Biochemist: How does a binder grip a surface where exposed hydrophobic side chains sit beside acidic loops? The target is the Mu-like prophage FluMu N-terminal domain-containing protein from an unclassified Aureimonas.

Target sequence: MASTNITNKHEDALTVGGVTIQPGRTAAVPDFDIASQPEPIATWVKLGLLVDADAKPAAEEPKGKAKD

Starting 83-residue minibinder: SEEEEAIKIMSEAERKRMHKMLSSMIEKMLKELKKMPKGDKEVRAKIRILNLLRNGLGGAKKAPPLIASQFLRVALKIIKKLA

Modelled complex:
Amino acid sequence: MASTNITNKHEDALTVGGVTIQPGRTAAVPDFDIASQPEPIATWVKLGLLVDADAKPAAEEPKGKAKD
Amino acid sequence: SEEEEAIKIMSEAERKRMHKMLSSMIEKMLKELKKMPKGDKEVRAKIRILNLLRNGLGGAKKAPPLIASQFLRVALKIIKKLA
């Protein structure tokens, strides 16, 4: 099963797929499809609080993330 | 820390009270925002955020206690920043 690198852009820890991601950090979440999450996790994704760290990296890199 | 994460689970009664409070806050805010000029990008963004939170509140009622508690706490922080 593949892991997805998820960045938590919120100021508090967020827990997805049994993984707690600290604010501003990126963690690998096993077997996680960011596009098909149920509510309420889908809300975090739609608000931009949870972001796929590996998606479209050329357009995303200027953000200055510590996990880059 | 691990204790901070584990201790943040709200009781069922507290989650129900907070769910009602947040739902009420969201509806009041949406009502006020819908009176404002629709071309304003900030107004549209706030309406989008509030609609998303309302949808998430519905899901939080069915979510495990940890996820529901986390959602309610985070949603409150977001709503306070929009006010």

Structural biologist: It must cover the nonpolar patch while accommodating the polar groups around it. All structures and binding effects here are computed, not measured, and may be mistaken.

Biochemist: Take the binder's G59→K. The glycine, in helix 3, grazes target E39 and P40. Is this variant a better binder than our starting baseline?

Structural biologist: No, they are predicted to be on par. Lysine rests against target E39 without forming a salt bridge.

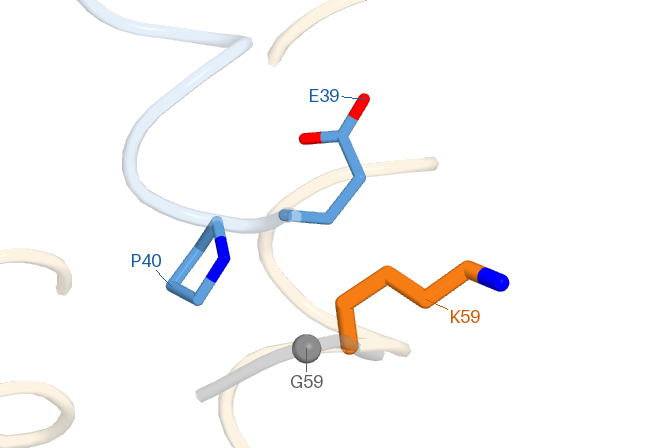
G59→K near target E39 and P40, with the old side chain gray, the new one orange and target residues blue. Here and below, any dashes link polar atoms that lie close in one sampled model; the description keeps to bonds found in a majority of the models.

Biochemist: Nearby, G56 lightly brushes target E39, P40 and T43. Does G56→R enhance binding?

Structural biologist: No, predicted binding falls sharply, and the variant cannot be placed reliably. Arginine probably has no room where the helix approaches the target.

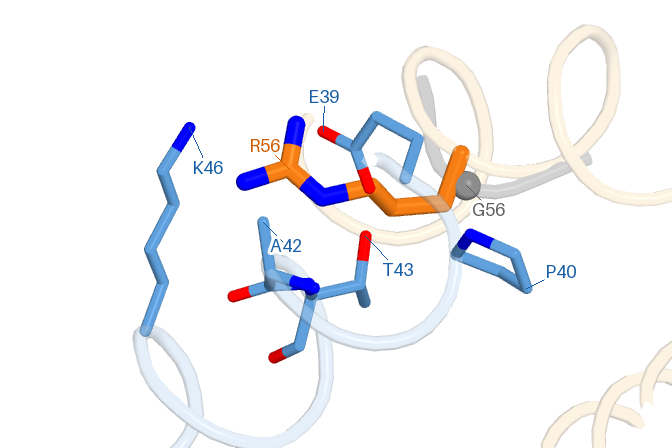
G56→R laid onto the earlier pose, near target E39, P40, T43 and K46.

Biochemist: Back at G59, beside target E39 and P40, does G59→S push affinity up or down?

Structural biologist: Neither, by prediction. Serine touches both, but binder I67 and Q70 lose some contact with the target's strand.

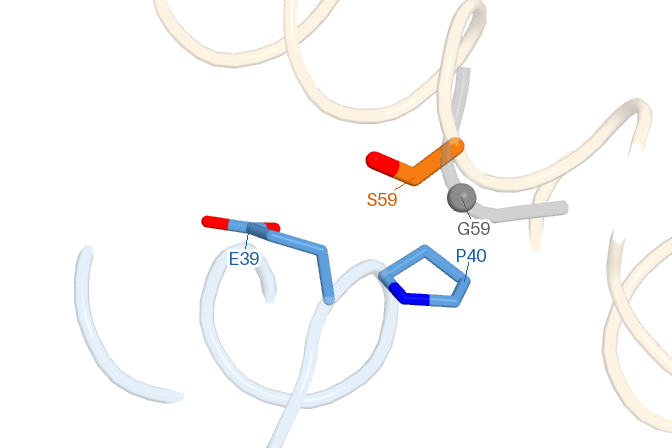
G59→S beside target E39 and P40.

Biochemist: Is G59→Y with A63→V an improvement? The alanine, in a loop, lies against target P40.

Structural biologist: No, the predictions are about level. Both new residues meet target P40, and tyrosine also meets E39. Position 59 seems open enough for very different side chains.

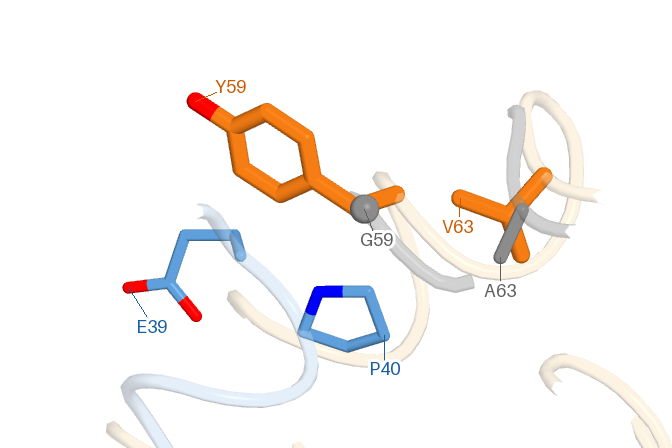
G59→Y and A63→V with target E39 and P40.

Biochemist: Q70, in helix 4, hydrogen-bonds to target T15 and the backbone of A13 and T15, and packs against L14 and T15. Does Q70→L strengthen binding?

Structural biologist: No, predicted binding is essentially unaltered. Leucine covers target L14, T15 and W44, perhaps compensating for the lost hydrogen bonds.

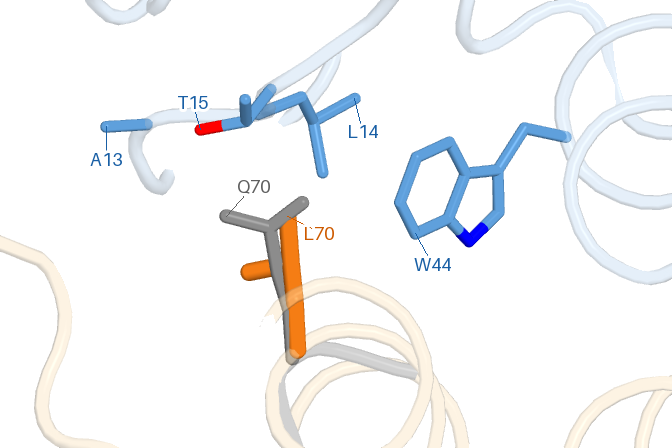
Q70→L among target A13, L14, T15 and W44.

Biochemist: I49, in helix 3, contacts target L47, while V74, in helix 4, contacts target H10 and W44. Which way do I49→L and V74→N together move affinity?

Structural biologist: Up, in the prediction, so this becomes the baseline. Both keep their packing, and asparagine adds a hydrogen bond to target H10. That may help, though the paired changes cannot be separated.

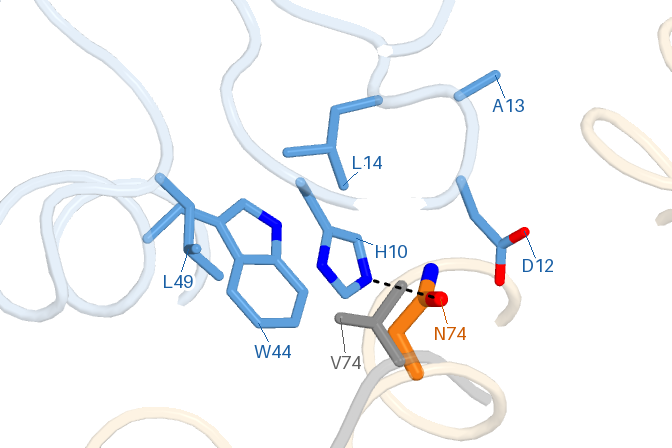
V74→N with target H10, D12, L14 and W44.

Biochemist: A75 skims target W44, and K81 forms a salt bridge with target E11. Does A75→L with K81→Y beat the baseline?

Structural biologist: No, it is predicted to be a poorer binder. Leucine still only skims the tryptophan, and tyrosine finds no lasting partner. Losing the charge pair is a plausible cause.

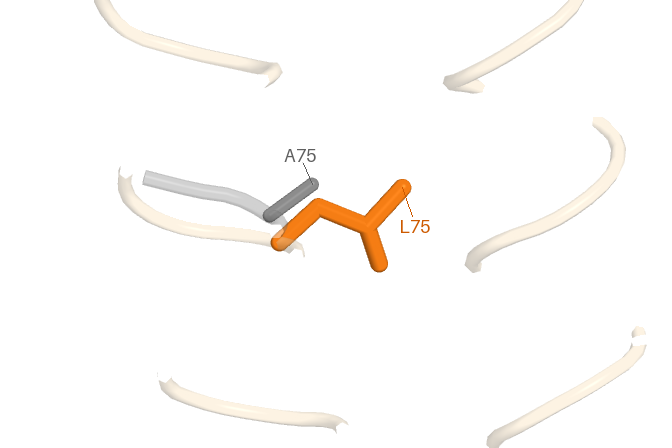
A75→L, with no target residue close enough to be drawn.

Biochemist: A6, in helix 1, sits against target A13, and L49 against target L47. Does A6→S with the reversion L49→I enhance binding?

Structural biologist: Yes, predicted binding improves, and both changes are kept. Isoleucine retains target L47, while serine has little contact with A13. The contacts do not explain the gain.

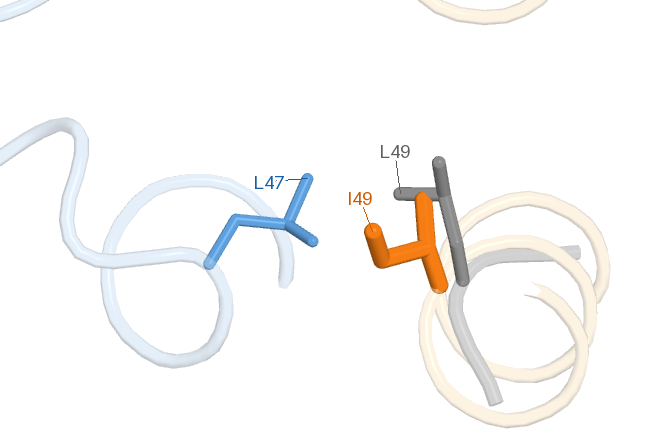
L49→I beside target L47.

Biochemist: N74 hydrogen-bonds to target H10 and packs against H10 and W44. Does N74→S raise or lower affinity?

Structural biologist: It raises the predicted affinity, giving a new baseline. Serine hydrogen-bonds to both target residues. Its small hydroxyl, able to donate and accept, probably suits the two ring nitrogens.

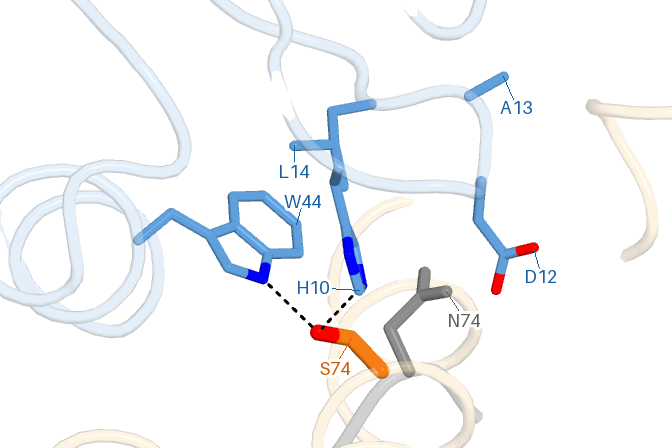
N74→S with target H10, L14 and W44.

Biochemist: N55 grazes target E39 and T43, and S74 bonds to target H10 and W44. Is N55→G with S74→V a better binder?

Structural biologist: No, it is predicted to be far poorer. Valine loses both hydrogen bonds and the packing on target W44, and binder G56 loses its backbone bond to target T43. Glycine may also loosen helix 3.

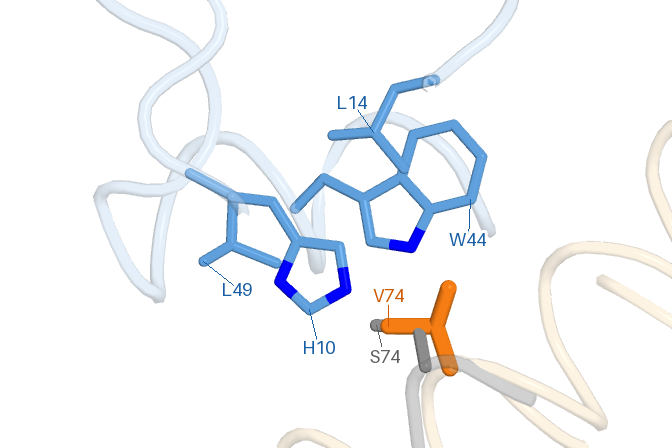
S74→V near target H10, L14, W44 and L49.

Biochemist: Q70 now lies against target L14 and W44 and hydrogen-bonds to T15. Does Q70→V improve binding?

Structural biologist: No, it reduces predicted binding. Valine keeps target L14 and W44 but loses T15. Since leucine reached T15 and was tolerated in the starting design, reach may matter more than polarity.

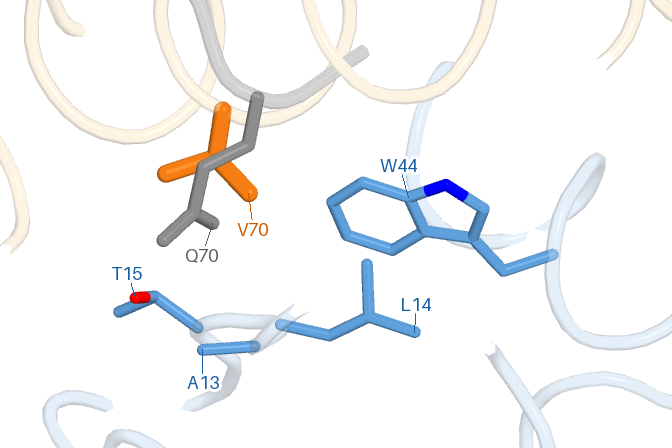
Q70→V among target A13, L14, T15 and W44.

Biochemist: E3, in helix 1, only brushes target Q22. Does E3→N send affinity up or down?

Structural biologist: Up, as modelled, and the baseline takes this change. Asparagine hydrogen-bonds to target Q22, so pairing the two amides is a likely benefit.

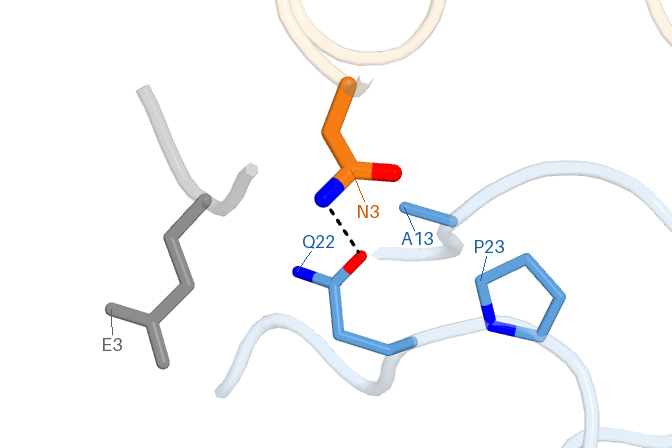
E3→N near target A13, Q22 and P23, with the old binder laid onto the new pose.

Biochemist: A45 has no regular target partner, and N55 skims target E39 and T43. Does A45→R with N55→D outperform the baseline?

Structural biologist: No, they come out about equal in the prediction. Arginine finds no partner either. Aspartate brings negative charge near target E39, possibly softened by surrounding water.

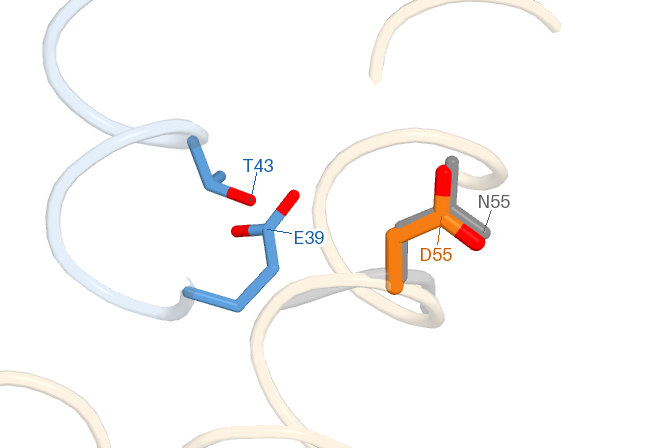
N55→D near target E39 and T43.

Biochemist: S1, at the binder's tip, makes no lasting target contact. Does S1→N enhance binding?

Structural biologist: No, predicted binding weakens. Asparagine makes none either, so the contacts offer no explanation.

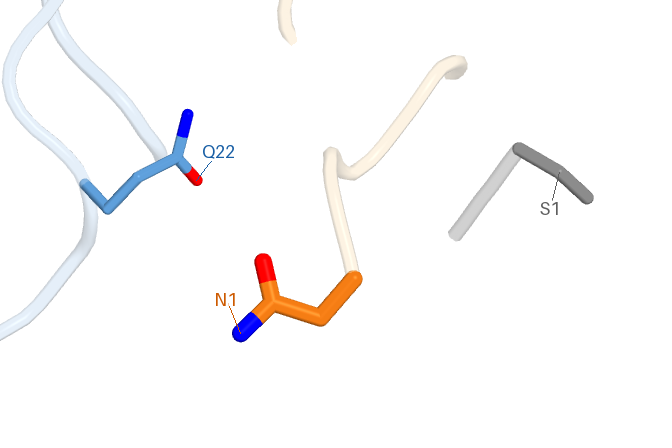
S1→N near target Q22, with the old binder laid onto the new pose.

Biochemist: I67 packs against target T15 and P40, while K77 lies along target E11 and forms a salt bridge with D12. Where do I67→V and K77→N take affinity?

Structural biologist: Down, by prediction. Valine trades target T15 for W44, and asparagine replaces the salt bridge with a hydrogen bond. Helix 1 also loses its hold on target Q22 and A13. Either change could be responsible.

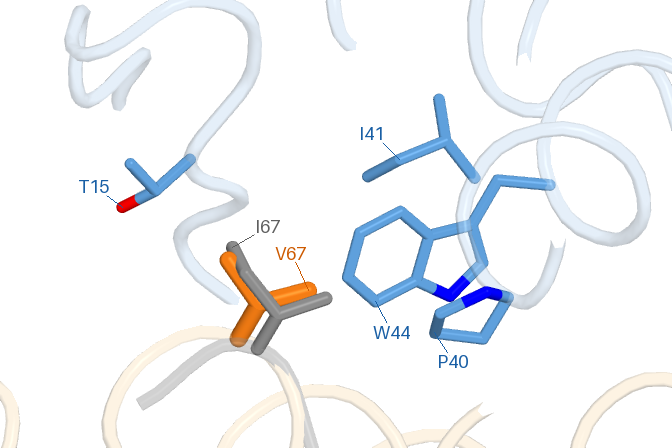
I67→V among target T15, P40, I41 and W44.

Biochemist: F71 nestles against target P40, T43 and W44. Is F71→R a better binder?

Structural biologist: No, it is predicted to be much poorer, with no dependable binding arrangement. Replacing an aromatic ring with a charge probably spoils this largely nonpolar contact.

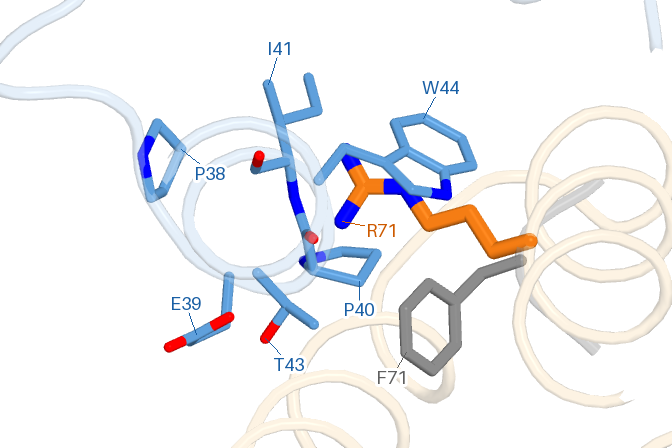
F71→R laid onto the earlier pose, near target P40, I41, T43 and W44.

Biochemist: S74 still hydrogen-bonds to target H10 and W44. Does S74→V alone enhance binding?

Structural biologist: No, predicted binding drops. Valine touches both rings but bonds to neither, supporting the value of the hydroxyl. The larger loss with N55→G, on an earlier baseline, suggests that glycine added its own cost.

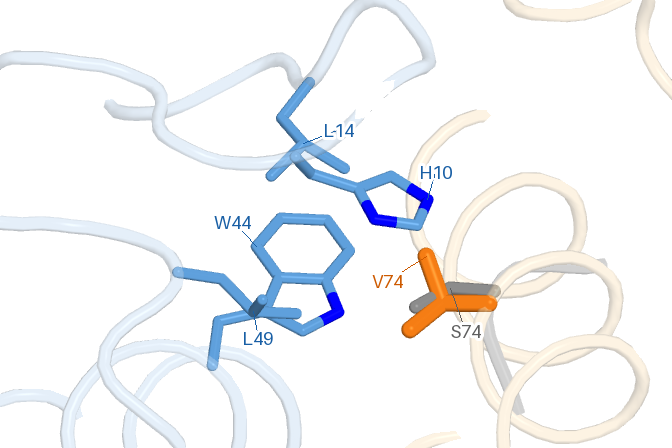
S74→V beside target H10, L14, W44 and L49.

Biochemist: Which design is best overall, and what does this target want?

Structural biologist: The best carries E3→N, A6→S and V74→S, with I49 restored. It is predicted to bind far better than the start, through a confidently modelled interface.

Final sequence: SENEESIKIMSEAERKRMHKMLSSMIEKMLKELKKMPKGDKEVRAKIRILNLLRNGLGGAKKAPPLIASQFLRSALKIIKKLA

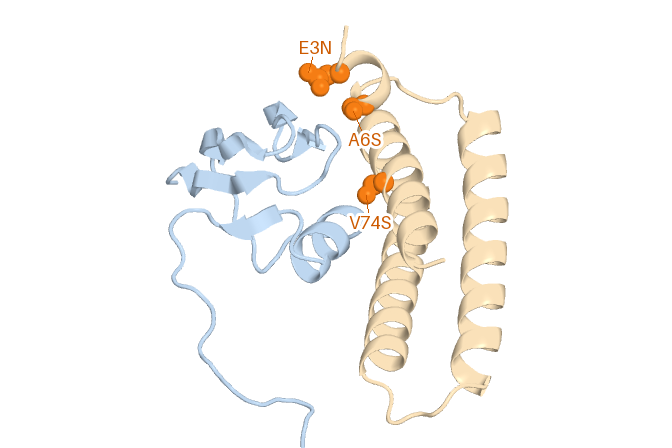
The final complex, with the target pale blue, the binder pale orange and side chains that differ from the start as orange spheres.

Structural biologist: The predictions favor a nonpolar center, with binder F71 against target P40, T43 and W44, I67 against target T15 and P40, and I49 and L52 against target L47. Binder position 70 seems to need enough length to reach target T15, and G56 lets the backbone bond to target T43.

Around that center, they favor serine at binder position 74 for target H10 and W44, and asparagine at 3 for target Q22. Binder K77 and K81 pair with target D12 and E11 and look worth keeping, although each was changed only alongside another residue. Position 59 is permissive. The predictions argue against a bulky side chain at 56, a charge at 71, valine at 70 or 74, asparagine at 1 and, less certainly, glycine at 55.